The target was the polyhydroxyalkanoic acid system protein from Planctomycetia, possibly a single domain of it.

Target sequence: MMIRWGRCLCCLGEDGRMPEFKTEVAHELGRDQAVDRLKEFVDQVQNQFQGQLDAADGAWAGHVLDFSLEASGVSITGQLIVEETRARVAGKLPLMALPMRGMIERQIAQQLQTALG

Starting nanobody, numbered sequentially along the chain: QVQLVESGGGLVQAGASLRLSCAASGSISSNYANAMGWYRQAPGKQRELVAAISVGTGNTNYADSVKGRFTISRDRAKNMVYLQMNSLKPEDTAVYYCNFLSLYGFLISNSWGQGTQVTVSS

The predicted pose of the binder on its target:
């Protein structure tokens, strides 16, 4: 399951470590209900914005989503981990995104908060 | 979609300066996390990041090989980004590509320019 996102560095030709990002949001749904909400959210994102991405992959293993998103040779990869009172996202960003990592983390948190209501 | 037009490349001697420009046009949302920047690719090598700037905040990132010599800046009103390249070396010879990266949560939009040649002779 984790195998796709750690091995595909050839798309951009980058040799070094890609910058990391992480964020988390609280929720009051409990783990199983939060997973259900986030599965709907992920489906909506994939359906509504499919035409803007070259690839969008995600695989759920229980309460953990492994994801990989790609547009024009640039990718974001990571995990969304759903827990009883919070959801956490951690992953890798392209180097171009480093100057705006904090903004990206805040926007992801806002989208997760909206989905978890 | 975002369209990018680069300019400012050319042939110069080592030690000289050049200024690259990139104009972005099209659908640009200020609600997204937007970055512009420059990659370069020399013959037989992989494309590498040179410099990036956040359109919204002005925060920057540079490749180690260009720190202290290159400066990226932006003009938000014109959707322009500039790369001031000082103390040029033959190793800086490459095609320089402008890149526009837009992110909103999990949504990625990425656009490339067609490139401008920079050649530095010794």
């Amino acid at each position: 399951m984790m195998i796709r996102w750690g091995r595909c560095l050839c798309c951009l030709g980058e040799d070094g470590r890609m910058p990391e990002f992480k964020t988390e949001v609280a929720h009051e749904l409990g783990r199983d209900q939060a997973v259900d909400r986030l599965k709907e959210f992920v489906d909506q994102v994939q359906n509504q914005f499919q035409g803007q991405l070259d690839a969008a992959d995600g695989a759920w293993a229980g309460h953990v989503l492994d994801f990989s998103l790609e547009a024009s040779g640039v990718s974001i990869t990571g995990q969304l981990i759903v827990e009883e009172t919070r959801a956490r996202v951690a992953g890798k960003l392209p180097l171009m995104a480093l100057p705006m990592r904090g903004m990206i983390e805040r926007q992801i948190a806002q989208q997760l908060q909206t989905a978890l209501g | 979609q975002v369209q990018l037009v680069e300019s400012g490349g050319g042939l110069v001697q080592a030690g000289a300066s050049l200024r690259l420009s990139c104009a972005a046009s099209g659908s640009i949302s200020s609600n997204y996390a937007n970055a512009m920047g420059w990659y370069r690719q020399a013959p037989g090598k992989q494309r590498e990041l040179v410099a990036a700037i956040s359109v919204g905040t002005g925060n920057t990132n540079y490749a180690d090989s260009v720190k202290g010599r290159f400066t990226i800046s932006r003009d938000r009103a014109k959707n322009m980004v500039y790369l001031q390249m000082n103390s040029l070396k033959p190793e800086d010879t490459a095609v320089y590509y402008c890149n526009f990266l837009s992110l909103y949560g999990f949504l990625i939009s990425n656009s490339w320019g067609q490139g401008t040649q920079v050649t530095v002779s010794s």

All structures and binding effects described here were predicted by computation, not measured.

## Step 1: A35V and G37M

The interaction made by the A35V and G37M variant was predicted to lose strength against the running best, here the starting design. In CDR1, A35 had touched target M96 and M100, whereas V35 kept only M96. M37 leaned against M96, which the glycine had only grazed, but the binder's Y39 lost that residue. The added bulk may have crowded this area, and the pair was dropped.

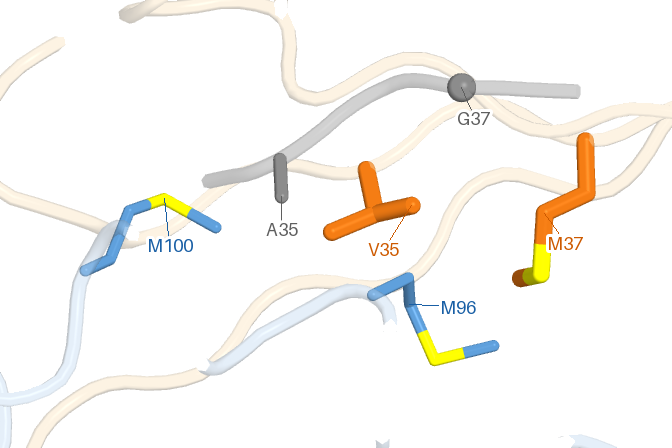
A35V and G37M beside target M96 and M100, with old side chains gray, new ones orange and target residues blue. Throughout, dashed lines are the polar contacts of just the one model drawn; a bond that most other predictions lack is treated as absent in the text.

## Step 2: T57M and L103F

T57M with L103F was predicted to be neutral for binding. CDR2 residue 57 went from brushing target P99 and M103 to making no lasting contact. In CDR3, F103 kept the leucine's contacts with target I76, M100 and I104 and added L93 and A97. However, the binder's Y104 lost its side-chain contacts with target Q107 and Q111, perhaps offsetting the gain. Neither substitution was kept.

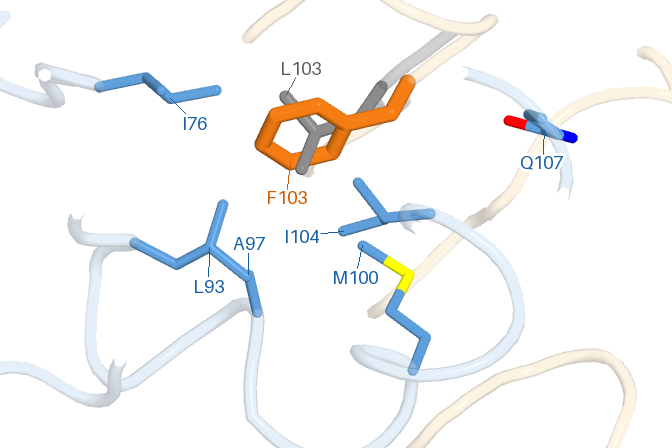
L103F among target I76, L93, A97, M100 and I104.

## Step 3: I53T

Under I53T, the modelled interface became neither stronger nor weaker. Both side chains at this CDR2 position only skimmed target P99, so the added polarity probably had little to act on. I53 stayed.

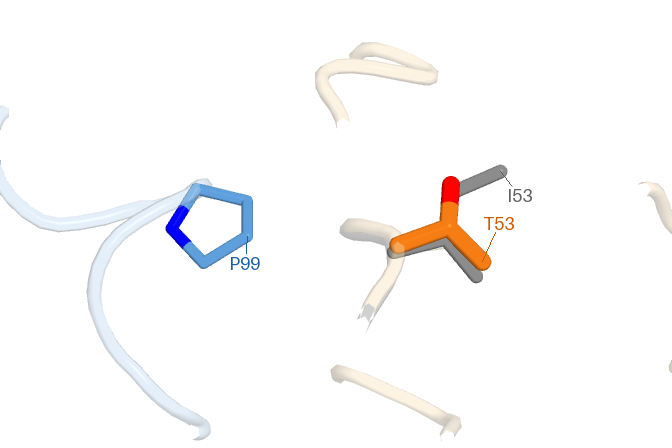
I53T near target P99.

## Step 4: F106V

The F106V variant was predicted to gain strength over the running best. In CDR3, the phenylalanine had reached target F41, F67, L69 and I108. Valine kept L69 and otherwise met V45, F49 and L53. The smaller side chain remained in hydrophobic surroundings and may have let the loop settle more comfortably, although some nearby contacts were lost. This variant became the running best.

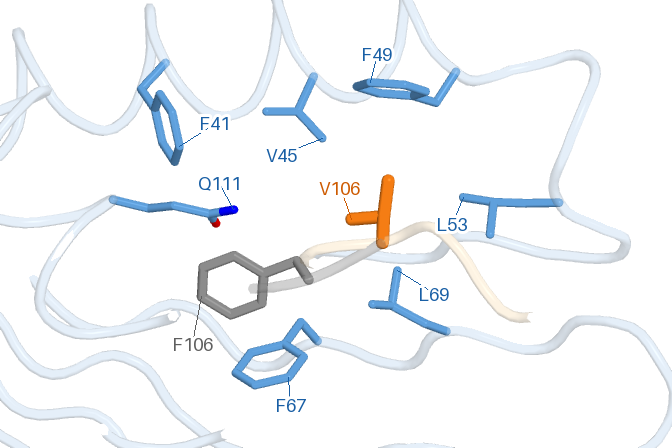
F106V among target F41, V45, F49, L53, F67 and L69.

## Step 5: N110Y

N110Y was strongly unfavorable for predicted binding and was discarded. In CDR3, N110 had donated a hydrogen bond to the backbone of target S72. Tyrosine still lay against S72 and V74 but lacked that bond, and the binder's L101 and V106 also lost contacts. A short amide seemed to secure this target loop in a way the ring could not.

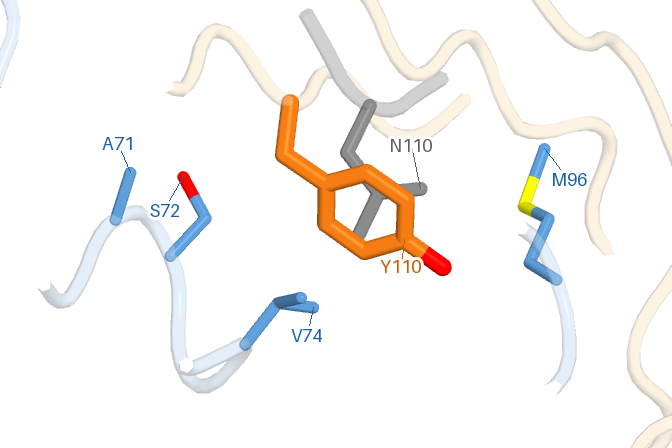
N110Y beside target A71, S72 and V74.

## Step 6: N61R

Under N61R, the predicted interface was about as strong as before. This CDR2 residue exchanged a contact with target P99 for one with L98, and the new charge found no salt bridge. The trade appeared even, and N61 was retained.

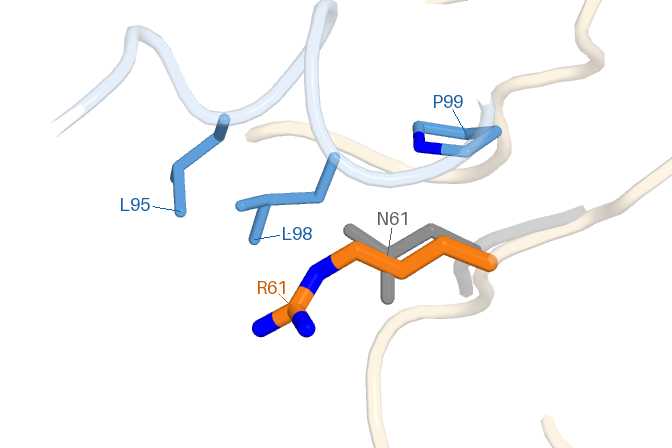
N61R near target L95, L98 and P99.

## Step 7: N110F

The interaction made by the N110F variant lost a great deal of predicted strength against the running best. Like tyrosine, phenylalanine touched target S72 and V74 without forming the hydrogen bond to the S72 backbone. Since the rings fared alike, the likely cause was their bulk or the missing amide, not the tyrosine hydroxyl. N110 stayed.

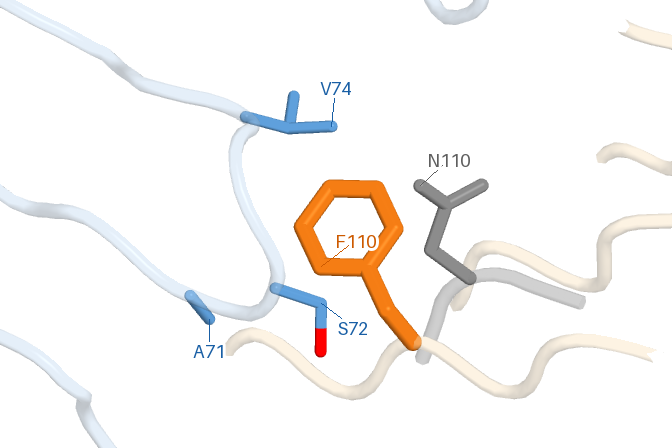
N110F beside target A71, S72 and V74.

## Step 8: L103I

L103I was predicted to be favorable for binding and joined F106V in the running best. The isoleucine kept target M100 and I104 but, in this model, no longer touched I76. The contacts did not explain the gain. Branching closer to the backbone may have suited the shape of CDR3, whereas the wider reach of phenylalanine, tried alongside T57M, had brought no net benefit.

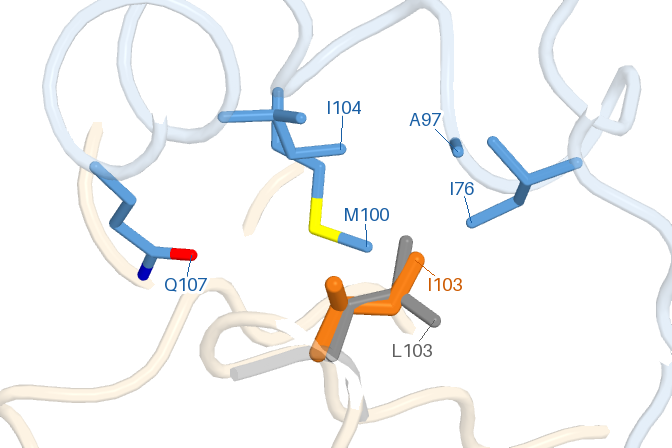
L103I among target I76, A97, M100 and I104.

## Step 9: A33P and A52P

Under A33P and A52P, the modelled interface became stronger, and both were carried forward. In CDR1, P33 kept target M100 and M103 and added I104. In CDR2, P52 kept the alanine's contacts with target M96 and P99. Proline offers a compact nonpolar surface and restricts the backbone, either of which could have helped against this methionine-rich patch. Neither substitution was tried alone, so the credit could not be divided.

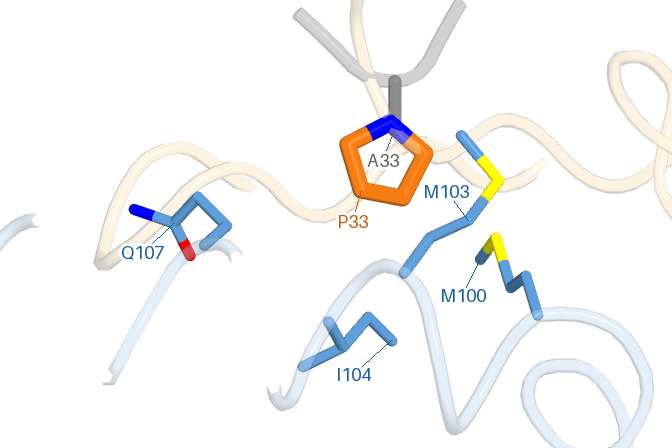
A33P beside target M100, M103 and I104.

## Step 10: P52I

The P52I variant was predicted to lose much of the strength of the running best. P52 had rested against target M96 and P99, but with isoleucine the binder could not be placed reliably. Both alanine and proline had been accommodated here, suggesting that the larger, branched side chain did not fit. P52 remained.

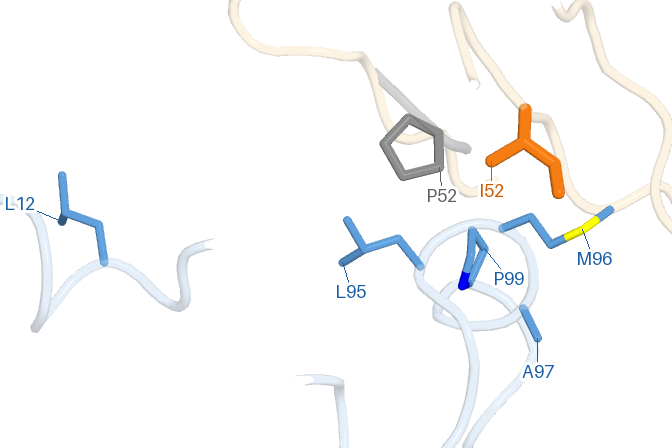
P52I near target L95, M96, A97 and P99.

## Step 11: T57E and G105N

T57E with G105N was neutral for predicted binding. E57 touched target M103 and formed a salt bridge with target R106, where threonine had made only glancing contacts. In CDR3, N105 kept the glycine's backbone hydrogen bond to target Q107 and added a bond to Q111. Such polar pairings may have only repaid the cost of shedding water. Neither substitution was adopted.

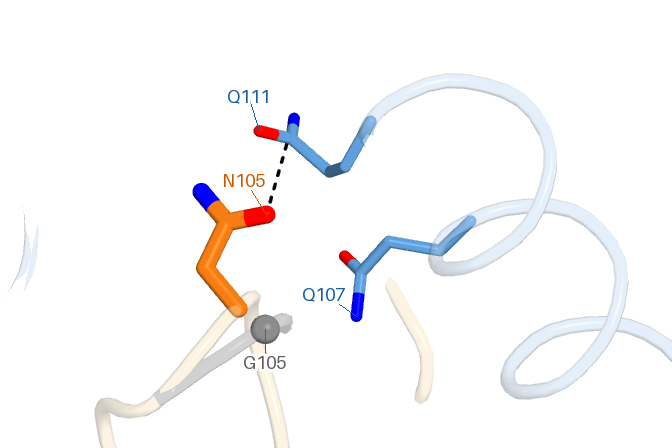
G105N beside target Q107 and Q111.

## Step 12: N59G

Under N59G, the interface was predicted to become neither stronger nor weaker. In CDR2, N59 had lain against target P99 and hydrogen-bonded to its backbone, while glycine scarcely reached it. That bond therefore seemed dispensable, although N59 stayed in the running best.

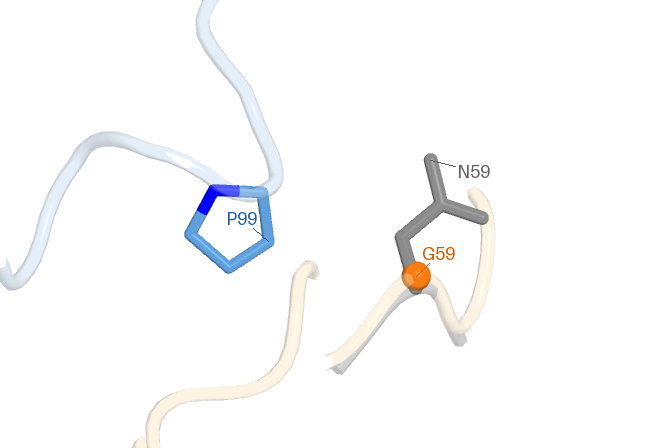
N59G near target P99.

## Step 13: A35L

The interaction made by the A35L variant was predicted to be far weaker than that of the running best. A35 had touched target M100, and leucine left the model without a dependable binding position. As with the earlier variant containing A35V, the result suggested little room beyond a methyl group. Alanine was kept.

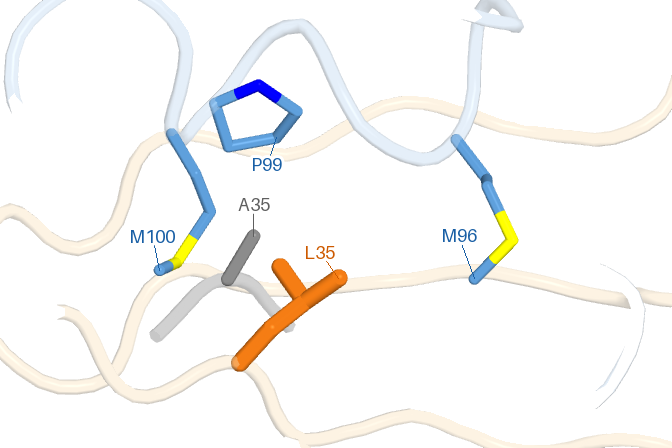
A35L near target M96, P99 and M100.

## Step 14: N99R and Y104F

N99R with Y104F was predicted to be unfavorable for binding. In CDR3, R99 kept the contact with target M96 and gained a salt bridge with E14, while F104 extended from target Q107 to I104 and I108. Meanwhile, the binder's L101 lost target A97, and its I103 lost target P94 and I104. The new contacts may have come at the expense of this central packing, but neither substitution could be singled out. Both were dropped.

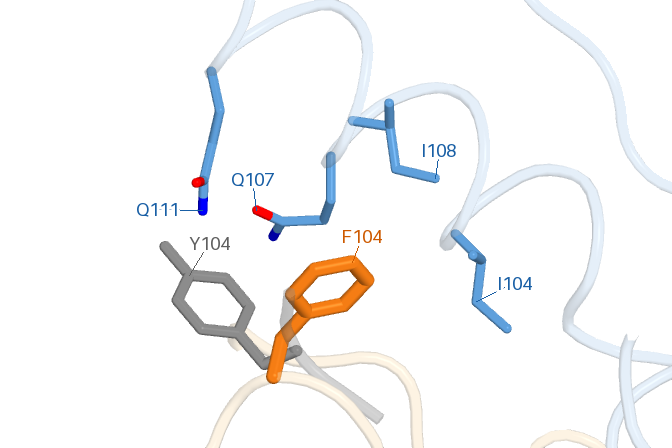
Y104F among target I104, Q107, I108 and Q111.

## Step 15: A35L and Y104H

Under A35L and Y104H, the predicted interface became far weaker, and the pair was discarded. A35 and Y104 had touched target M100 and Q107, respectively, but the variant had no trustworthy docked arrangement. A35L alone had done the same, so little could be learned about the histidine.

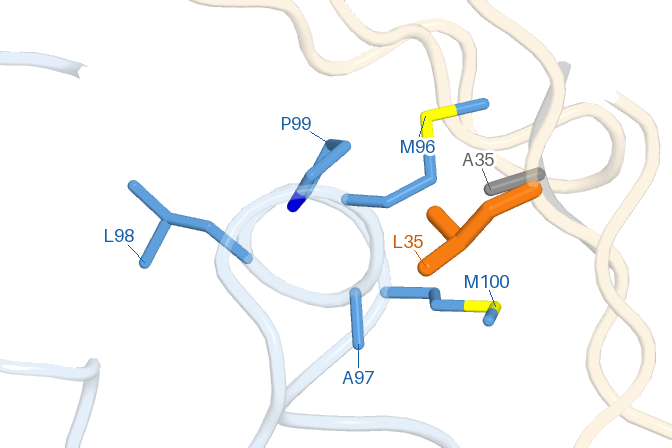
A35L near target M96, P99 and M100, with the variant laid onto the earlier design's pose.

## Step 16: Y104D and G105A

The Y104D and G105A variant lost predicted strength against the running best. The tyrosine had rested on target Q107, whereas the short, charged aspartate only grazed Q107 and F49. A105 touched target Q111 but lacked the glycine's backbone hydrogen bond to Q107. Either loss could have loosened the hold of CDR3 on this helix, and neither substitution was kept.

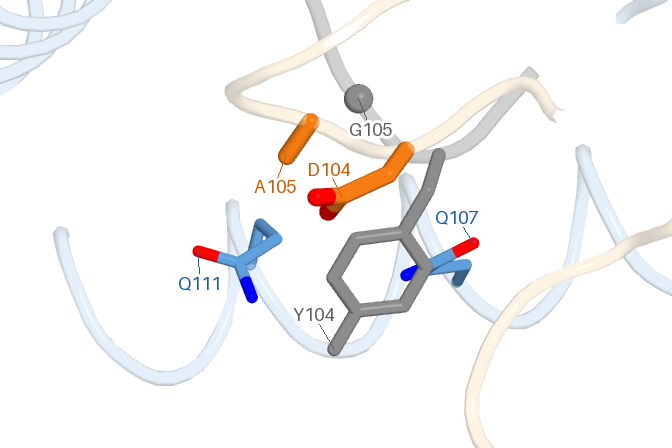
Y104D and G105A beside target Q107 and Q111.

## Step 17: G37D

G37D was predicted to be highly unfavorable for binding. G37 had sat just within reach of target M96, and with aspartate no credible complex emerged. A carboxylate would be costly to bury beside methionine. The earlier decline with G37M and A35V also left open that any added bulk was unwelcome. G37 stayed.

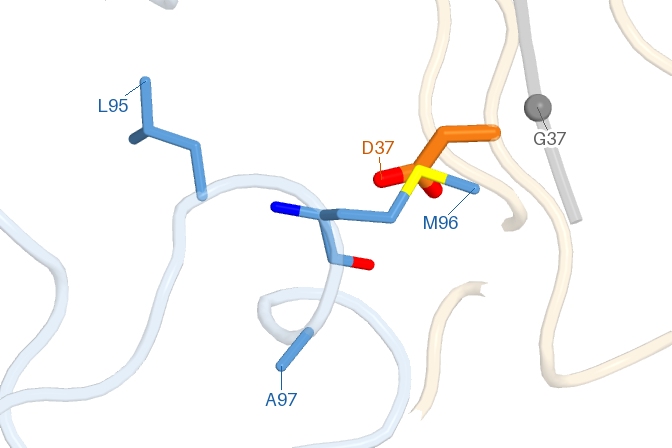
G37D near target L95, M96 and A97, with the variant laid onto the earlier design's pose.

## Step 18: L101F

Under L101F, the modelled interface became weaker. In CDR3, the phenylalanine kept the leucine's contacts with target V74, M96, A97 and M100 and added P94. However, the binder's I103 lost target P94 and M100, and its I108 lost target V74. The ring appeared to displace its neighbors, and L101 was retained.

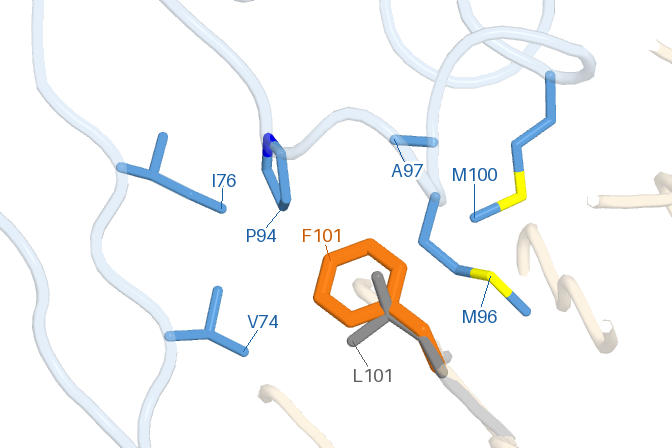
L101F among target V74, P94, M96, A97 and M100.

## The resulting design

The overall best was the design from step 9, carrying A33P, A52P, L103I and F106V. It was predicted to bind far better than the starting nanobody, and its interface was modelled with confidence.

Final sequence: QVQLVESGGGLVQAGASLRLSCAASGSISSNYPNAMGWYRQAPGKQRELVAPISVGTGNTNYADSVKGRFTISRDRAKNMVYLQMNSLKPEDTAVYYCNFLSIYGVLISNSWGQGTQVTVSS

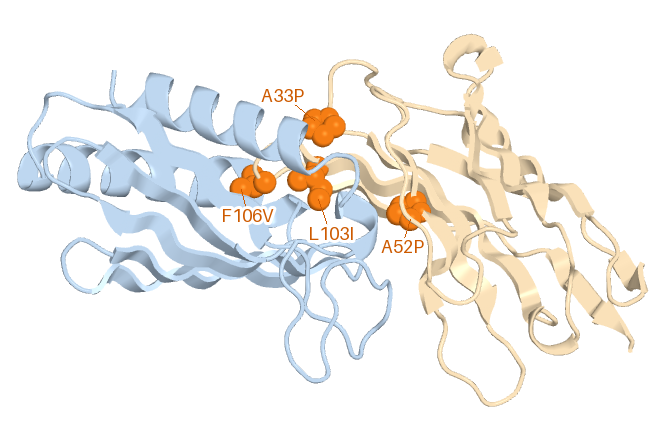
The whole final complex, with the target pale blue, the binder pale orange and side chains that differ from the start as orange spheres.

## What the target wanted

The predictions favored a close, largely hydrophobic fit along the target from M96 to I104. Small binder residues suited this surface: the prolines at 33 and 52, taken together, with alanine at 35 and glycine at 37. In CDR3, the models preferred aliphatic side chains, with L101 against target V74, M96, A97 and M100, I103 against target M100 and I104, and V106 against target V45, F49 and L69.

Among polar contacts, the predictions most clearly favored binder N110 and its hydrogen bond to the target S72 backbone. Binder Y104 and G105 at target Q107 also seemed worth keeping, although neither was varied alone. Binder positions 53, 57, 59 and 61 tolerated the changes tried.

The models argued against larger side chains at binder positions 35 and 52, an acidic one at 37, and aromatic rings at 101, 106 and 110. Variants with new salt bridges showed no predicted gain, and added contacts seemed worth little when they disturbed the existing hydrophobic fit.